# Substitutions in a nanobody against 5-hydroxyisourate hydrolase

A phenylalanine, set just after a proline on a loop, was the most distinctive residue of this site on 5-hydroxyisourate hydrolase from Pezizomycotina. The site also took in several strands, a helix and a group of acidic side chains. The binder was a 115-residue nanobody. All structures and binding changes described here were computed, and none was observed in an experiment.

Target sequence: MSSNPPAKPPITCHVLDTTIGRPAANIPVTLTLYPSSSSSSTTSSSNLSFTATTNTDGRVTSWTPSTPFSSTTLAEAFAQAGDQRYALTFDTEAYFGERGIATFFPEVEVKFVVREGGKGEHYHVPVLLGPFGYTTYRGS

Starting nanobody: EVQLVESGGGLVQAGESLRLSCAASGSKYRIYSMGWYRQPPGKQREGVAAITFRGILYYAESVKGRFAISKANAKNTVYLQMNSLRPEDTAVYYCKVIYGGQQYWGQGTQVTVSS

Predicted structure:
């Protein structure tokens, strides 16, 4: 075998299109990790970023590192010490635009915190998405 | 699918300036980041400068203070202003775009800086 499949990422998401009651495929998603206020690292205080597109089940199950000039993976970033502030950004205008539907939301952004004591947990963020309303919560 | 059109390369003398541009077309979604990498003769490709959709700028240490990246959002076009050019800046410069969870590369444009 040339390689093992990647480990399940610590952060995943899922989008359901409530106008049709089905998964929302092909939504571009960005996961951003903001700099720690208490960092003593010599690295840049810039955001780390990871990108994906929702699959046919409306899910993101793997992330591509997208921070310029860095190959830091989400697993490596998540393992860093301290509380971490994240945002998931869903390009929902493009999704509905392809379907001829005007939406109130140019994007949907969900901000959340992973506490130091919670680094052993998995964080799943479902979004129930409509063109004029959405619901999100911490899932399983 | 995104198509990239690069321009602005050429031959210049050390100390002179050039401006590269890269226009992205065909995007249905917001482009996450646009930037420039370069491949000097006989060396590996290296990052030069990048800008994200939120306006965050990244520069290689070797070009800070000499190069400036900017973006015209209405045109999905990124510019690299290269000032105080040195022979070490000689390379093929590639536009790189991150869009839809994918990376897209331009064809490359040659920049040659003679001493």
């Amino acid at each position: 075998m040339s390689s093992n499949p990647p480990a399940k990422p610590p952060i995943t998401c899922h989008v359901l299109d409530t106008t049709i009651g089905r998964p929302a495929a092909n939504i571009p998603v960005t996961l951003t990790l903001y700099p720690s206020s208490s960092s003593s690292s010599t690295t840049s205080s810039s955001n780390l970023s990871f990108t994906a597109t929702t699959n046919t089940d409306g899910r993101v199950t793997s992330w591509t590192p997208s921070t310029p000039f860095s190959s830091t993976t989400l697993a490596e970033a998540f393992a860093q010490a301290g509380d971490q502030r994240y945002a998931l950004t869903f390009d929902t205008e493009a999704y509905f635009g392809e379907r001829g539907i005007a939406t109130f939301f140019p994007e949907v952004e969900v901000k959340f915190v992973v506490r130091e004591g919670g680094k052993g947990e998995h964080y799943h963020v479902p979004v129930l998405l409509g063109p004029f309303g959405y619901t999100t919560y911490r899932g399983s | 699918e995104v198509q990239l059109v690069e321009s602005g390369g050429g031959l210049v003398q050390a100390g002179e300036s050039l401006r590269l541009s890269c226009a992205a077309s065909g995007s249905k979604y917001r482009i996450y980041s646009m930037g420039w990498y370069r491949q000097p003769p006989g060396k590996q490709r290296e990052g030069v400068a990048a800008i994200t959709f939120r306006g965050i700028l990244y520069y290689a240490e070797s070009v800070k203070g000499r190069f400036a990246i900017s973006k015209a959002n209405a045109k999905n076009t990124v510019y690299l202003q290269m000032n105080s050019l040195r022979p070490e800046d000689t390379a093929v410069y590639y536009c790189k775009v991150i869009y839809g969870g994918q990376q897209y590369w331009g064809q490359g444009t040659q920049v040659t800086v003679s001493s």

Numbering runs sequentially along each chain and follows no antibody scheme. Each round altered the parent, meaning the best design up to that point.

In the starting model, the nanobody's Tyr37 (framework), Ala50 and Tyr58 (CDR2) covered the target's Pro68 and Phe69. Its Arg30 (CDR1) and Arg54 (CDR2) formed salt bridges with target Glu107. In CDR1, Tyr29 rested on target Pro28, while Tyr32 lay against target Thr30, Thr51 and Ser66 and hydrogen-bonded to Ser49. Ile98 of CDR3 also met target Ser66.

## The Phe69 loop and the strands

Once p.Tyr58Gly was introduced in round 1, the nanobody became a weaker binder in the prediction. Tyr58 had packed against the target's Pro68 and Phe69, which glycine scarcely reached. The binder shifted, bringing its Thr52 onto target Pro68 and its Ile56 onto target Asn47. Those contacts apparently could not replace a broad aromatic face laid over two nonpolar rings, and the parent was kept.

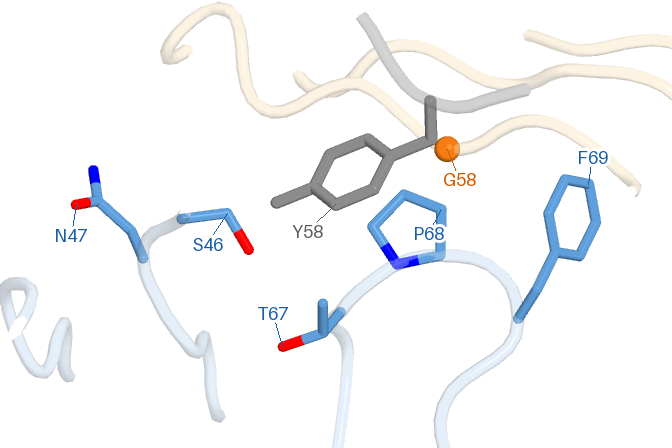
The p.Tyr58Gly substitution beside target Pro68 and Phe69, with the old side chain in gray, the new residue in orange and target residues in blue. Dashes in these pictures mark polar contacts in a single prediction; the text follows the consensus of the predictions, so the two can differ.

The round 2 variant, carrying p.Lys28Arg and p.Gly101Leu, was seemingly a weaker binder when modelled with the target. In the parent, Lys28 of CDR1 had grazed target Glu98, and Gly101 of CDR3 had lightly touched target Thr51, Ala52, Thr53 and Thr64. The variant could not be placed reliably, so its contacts offered no explanation, and this round could not separate the two substitutions. Neither was retained.

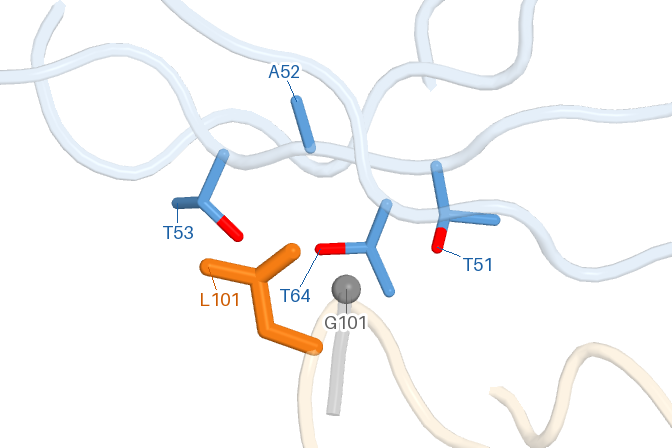
The p.Gly101Leu substitution with target Thr51, Ala52, Thr53 and Thr64.

## Around Glu107 and the helix

In round 3, with p.Phe53Tyr and p.Gln102Lys, the binder's predicted hold on the target was stronger. Phe53 of CDR2 had made no consistent contact, whereas tyrosine just reached the target's Thr89 and Glu107. Position 102 in CDR3 had no lasting contact as either glutamine or lysine. A hydroxyl could suit this polar surface, as could added positive charge, but neither substitution could be credited separately. Both passed into the new parent.

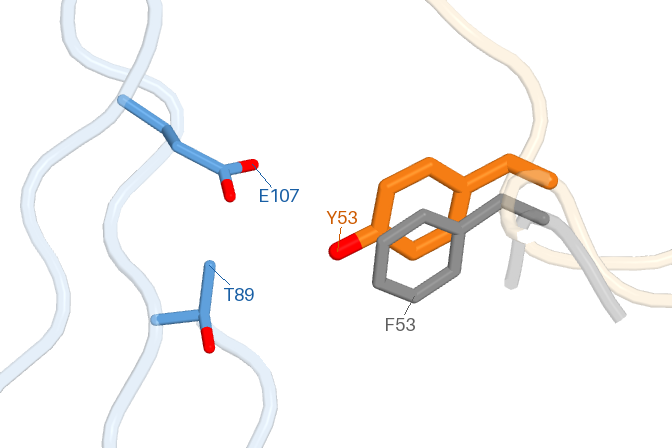
The p.Phe53Tyr substitution with target Thr89 and Glu107.

Round 4 modified the binder through p.Tyr29Lys, and its computed affinity fell. In this parent, Tyr29 packed against Ala94 of the target's helix. Lysine only brushed target Asn26, Pro28 and Glu98, and the neighbouring binder residue Lys28 lost a salt bridge to Glu98. Despite the acid nearby, the position seemed to need a flat ring more than a flexible positive charge. Tyr29 stayed.

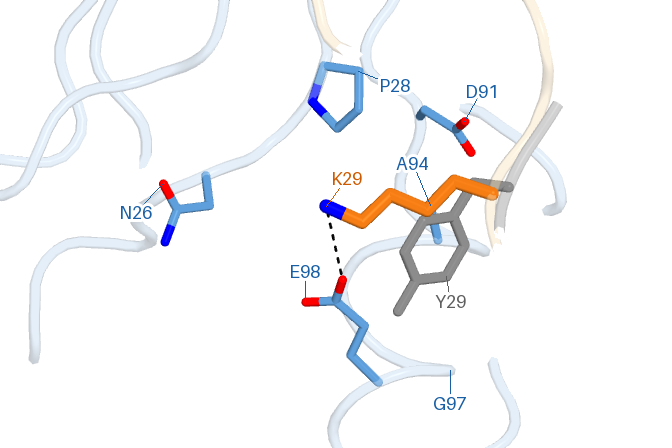
The p.Tyr29Lys substitution among target Asn26, Pro28, Ala94 and Glu98.

Taken alone, the p.Arg54Leu variant of round 5 was expected to bind less tightly than the parent. Arg54 had formed salt bridges with the target's Glu107 and Glu109, while leucine found no stable partner. A shorter, nonpolar side chain cannot pair with carboxylates, which probably accounted for the loss. The substitution was dropped.

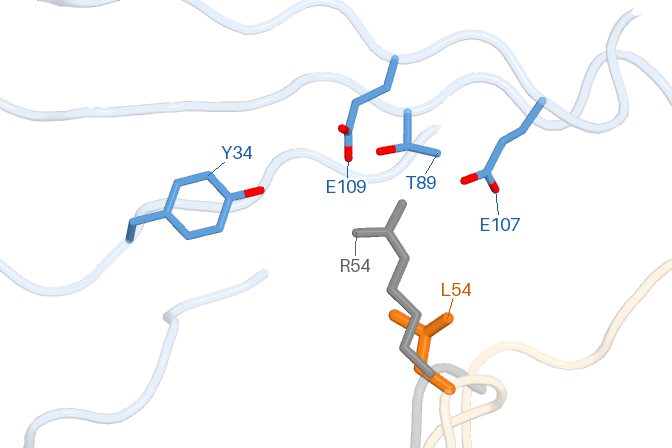
The p.Arg54Leu substitution near target Glu107 and Glu109.

With p.Tyr53Gln in round 6, the nanobody became a weaker predicted binder. The tyrosine's light touch on target Thr89 and Glu107 disappeared. Elsewhere, binder Arg30 stopped packing against target Asp91, although binder Ala50 gained contact with target Phe69. Glutamine can also form hydrogen bonds, so polarity alone seemed insufficient here, and the ring's reach or rigidity may have mattered. The parent kept Tyr53.

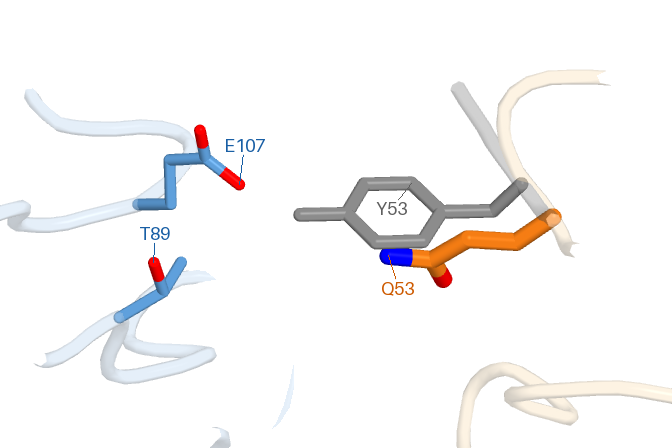
The p.Tyr53Gln substitution near target Thr89 and Glu107.

## CDR1 and the other binding loops

Modelled in complex with the target, the p.Gly101Leu variant of round 7 appeared to be a stronger binder. Where glycine had only skimmed the surface, leucine packed against the target's Pro28 and Thr51. A proline ring and a threonine methyl group offer nonpolar surface that a leucine could usefully bury.

CDR1 rearranged too. Its Tyr29 gained packing and a backbone hydrogen bond with target Gly97, and its Arg30 bonded to the backbone of target Pro106. Binder Lys28 lost its salt bridge to Glu98, and binder Tyr32 let go of target Thr30 and Ser49. This variant became the parent, and its result cast suspicion on the arginine that had accompanied the leucine in round 2.

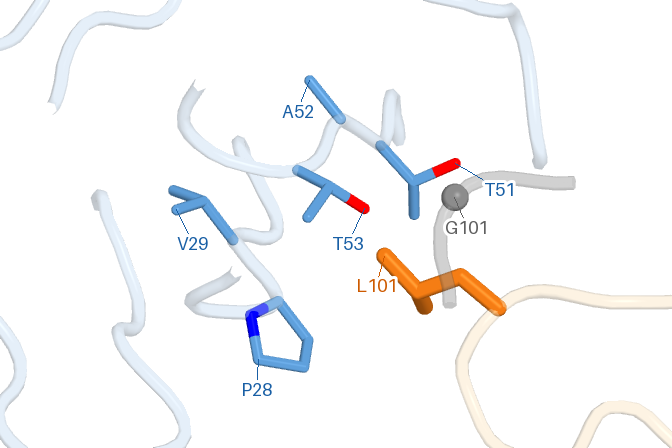
The p.Gly101Leu substitution with target Pro28, Thr51 and their strand neighbours.

In round 8, p.Tyr29Asn and p.Tyr58Ala were combined, and the binder's modelled grip was far weaker. Tyr29 had lain along the target's Ala94, Gly97 and Glu98, hydrogen-bonding to the backbone of the latter two, but asparagine held no steady contact. Ala58 still packed on target Pro68 and Phe69, though it missed Ser46, which the tyrosine had reached.

As in round 1, binder Thr52 and Ile56 met target Pro68 and Asn47. Meanwhile, binder Arg30, Tyr32 and Tyr53 lost contacts with target Pro106, Asp91 and Glu107, respectively. Removing either ring had been unfavorable earlier, so both substitutions may have contributed, in unknown shares. Both were discarded.

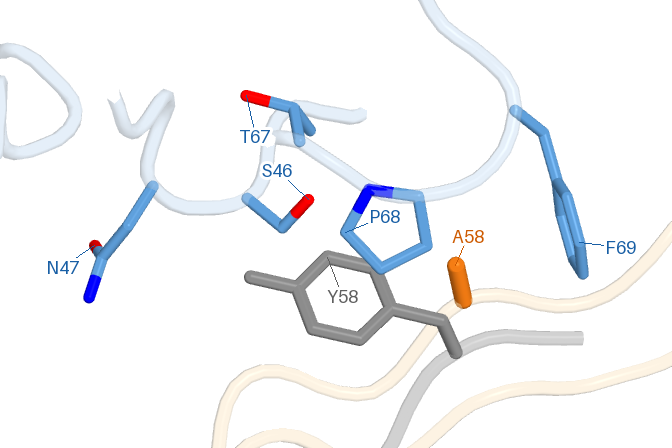
The p.Tyr58Ala substitution with target Ser46, Asn47, Pro68 and Phe69.

Round 9 changed the binder through p.Tyr32Val, and its predicted affinity fell sharply. In this parent, Tyr32 packed against target Asp91 and hydrogen-bonded to it. Valine, short and lacking a hydroxyl, settled on target Thr51 instead. Binder Tyr29 also lost its hold on target Gly97 and its bond to the Glu98 backbone, suggesting that the large ring at 32 helped position the rest of CDR1. The parent was unchanged.

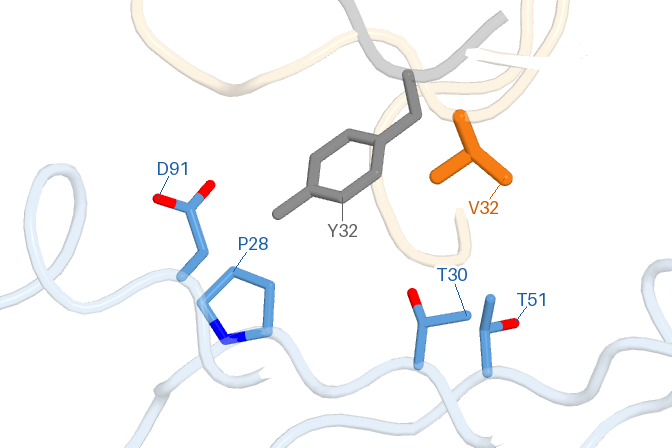
The p.Tyr32Val substitution with target Thr51 and Asp91.

On its own, p.Lys28Arg in round 10 gave a variant expected to bind far less tightly than the parent. Lys28 had no persistent contact by then, whereas arginine formed a salt bridge with target Glu98. The contacts did not explain the loss, although it agreed with round 2. A new salt bridge was evidently no guarantee of a better prediction, and Lys28 was retained.

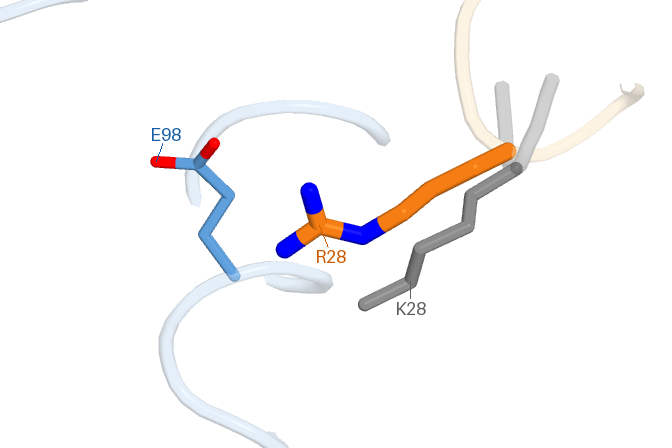
The p.Lys28Arg substitution beside target Glu98.

Once p.Arg30Ser was introduced in round 11, the nanobody became a much weaker binder in the model. Arg30 had formed salt bridges with the target's Asp91 and Glu107 and a hydrogen bond to the Pro106 backbone. Serine merely grazed target Glu93. Binder Tyr29 also lost target Gly97, and binder Tyr32 lost its bond to Asp91. The long, charged side chain probably anchored CDR1 in a way serine could not, and it stayed.

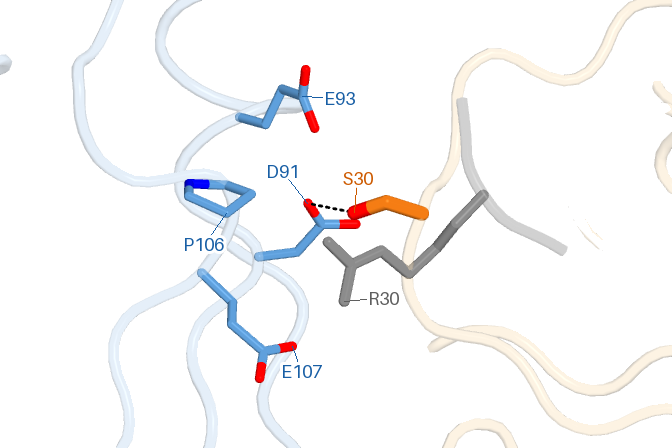
The p.Arg30Ser substitution among target Asp91, Glu93, Pro106 and Glu107.

## The acidic patch and its surroundings

The round 12 variant, with p.Tyr53Phe and p.Arg54Gly, looked like a far weaker binder when modelled with the target. In the parent, Tyr53 hydrogen-bonded to target Glu107, and Arg54 paired with Glu107 and Glu109. The variant had no trustworthy placement. Removing both hydroxyl and charge presumably left CDR2 with little to offer these acids, but the separate costs could not be read. Neither substitution was kept.

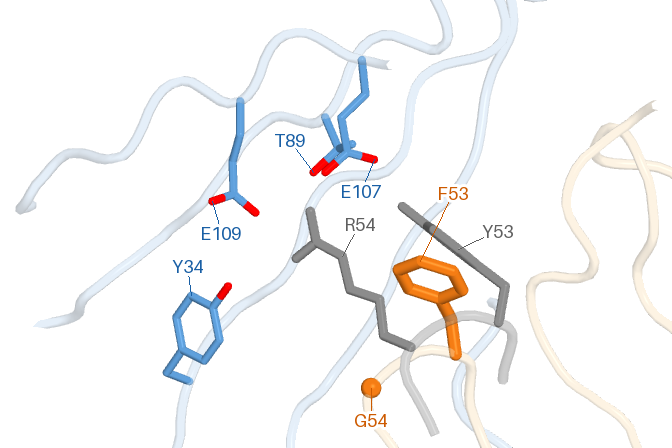
The p.Tyr53Phe and p.Arg54Gly substitutions near target Glu107 and Glu109.

In the p.Arg30Ala variant of round 13, the binder's computed hold was much weaker. Alanine had no means of reproducing the arginine's links to target Asp91, Pro106 and Glu107, and the model found no dependable arrangement of the complex. Together with the serine result, this suggested that small residues, polar or not, were inadequate here. The parent stood.

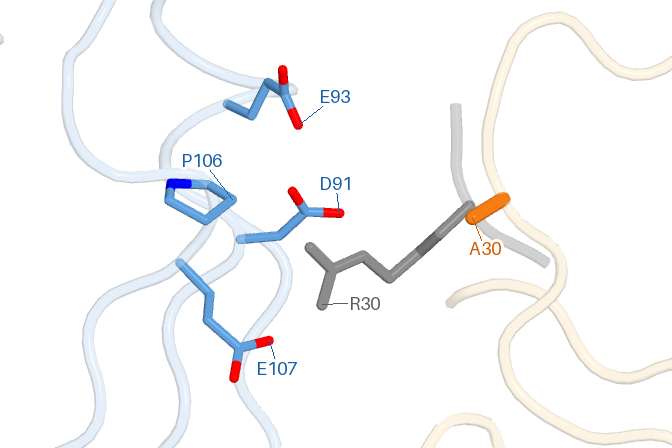
The p.Arg30Ala substitution near target Asp91, Pro106 and Glu107.

Round 14 altered the binder through p.Arg54Lys, and its predicted affinity dropped. Lysine kept the salt bridge to target Glu109 but not the one to Glu107, and binder Tyr32 lost contact with target Asp91. Preserving the charge was apparently not enough, since arginine's broad guanidinium group can span neighbouring carboxylates more readily than lysine's amine. Arg54 remained.

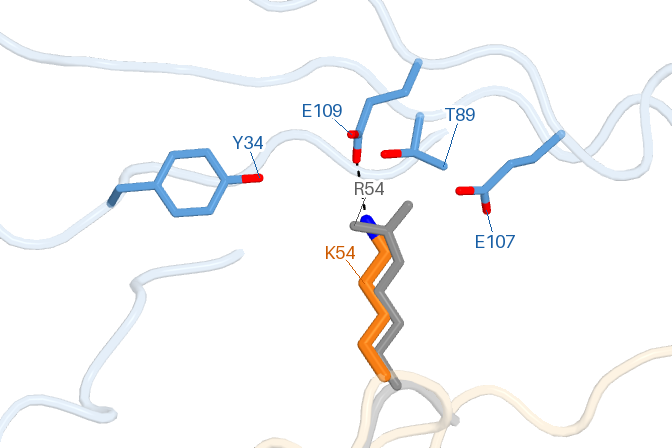
The p.Arg54Lys substitution with target Glu107 and Glu109.

Taken alone, the p.Tyr59Ile variant of round 15 was predicted to bind far less tightly than the parent. Both side chains only grazed target Phe69, so the local contacts did not account for this. Farther off, binder Tyr29 stopped packing on target Glu98, and binder Tyr32 moved from target Asp91 to Thr30. Tyr59 may have supported the shape of CDR2, and it was left in place.

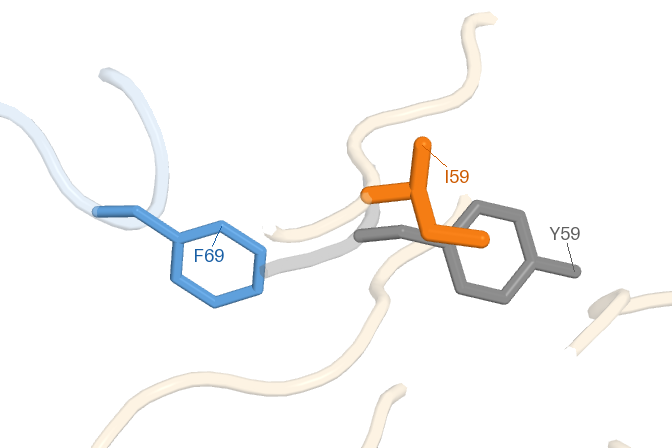
The p.Tyr59Ile substitution near target Phe69.

Once p.Gly100Leu was introduced in round 16, the nanobody became a tighter predicted binder. This CDR3 glycine had no regular contact, and leucine only lightly touched the target's Asp91 and Ala94. Binder Arg30 lost its bond to the target's Pro106 backbone, and binder Tyr32 left Asp91, so those contacts were apparently dispensable. Leucine might have filled space or stiffened the loop, but the contacts gave no clear reason for the gain. The variant became the parent.

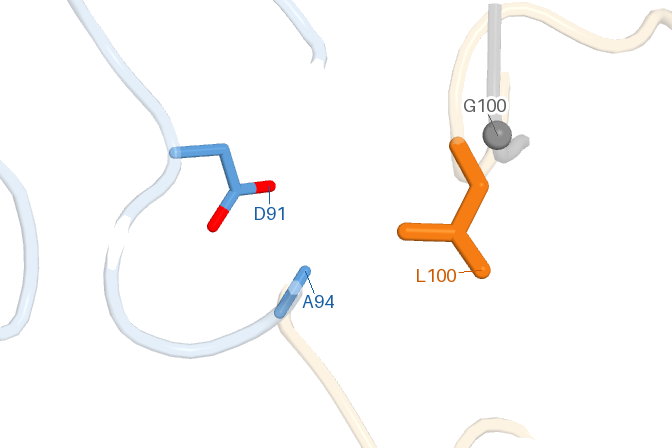
The p.Gly100Leu substitution beside target Asp91 and Ala94.

In round 17, p.Arg30Ala was modelled on this new parent, and the variant again seemed a far weaker binder. Arg30 had by then concentrated its packing and salt bridging on target Glu107. With alanine, the complex once more could not be placed with confidence. The pairing with Glu107, common to both parents, was thus a likely reason the arginine mattered. The substitution was rejected.

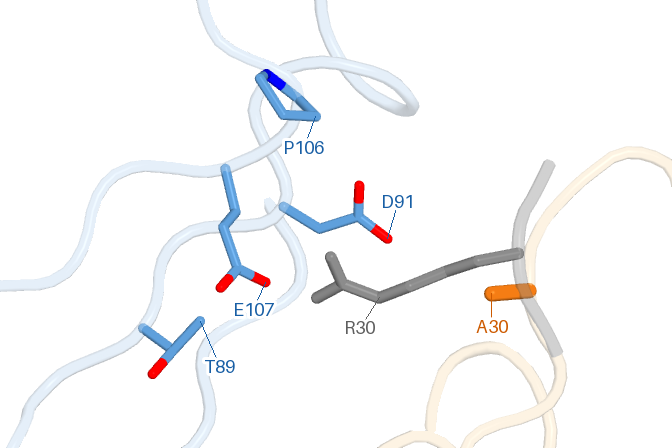
The p.Arg30Ala substitution with target Thr89, Asp91, Pro106 and Glu107.

## The whole interface

The best design was the round 16 variant, carrying p.Phe53Tyr, p.Gly100Leu, p.Gly101Leu and p.Gln102Lys. It was predicted to bind far better than the starting nanobody, and its interface was modelled with confidence.

Final nanobody: EVQLVESGGGLVQAGESLRLSCAASGSKYRIYSMGWYRQPPGKQREGVAAITYRGILYYAESVKGRFAISKANAKNTVYLQMNSLRPEDTAVYYCKVIYLLKQYWGQGTQVTVSS

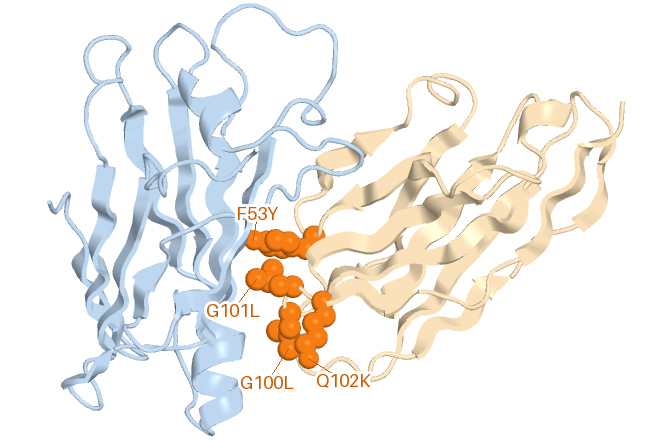
The whole final complex, with the target in pale blue, the binder in pale orange and the side chains that differ from the start as orange spheres.

## What this target wants from a binder

The predictions favored long, positively charged side chains at the target's acidic patch. Binder Arg30 paired with Glu107, and binder Arg54 spanned Glu107 and Glu109, a job that even lysine did less well. Binder Tyr53 added packing and a hydrogen bond to Glu107, although its advantage over phenylalanine was never isolated.

Elsewhere they favored rings and nonpolar bulk. Binder Tyr29 lay along the target helix at Glu93, Ala94, Gly97 and Glu98. Binder Tyr58 covered target Pro68 and Phe69, alongside Tyr37 and Ala50, which were never varied. Binder Tyr32 changed partners and ended on target Thr30, yet valine was a poor substitute. In CDR3, leucine was preferred to glycine at 101, against target Pro28, Thr51 and Ala52, and for less clear reasons at 100.

The predictions argued against shortening or neutralizing either arginine, and against trading the interface tyrosines for smaller or more flexible residues. They also disfavored arginine at binder position 28, despite its salt bridge, and isoleucine at 59, a position that hardly met the target.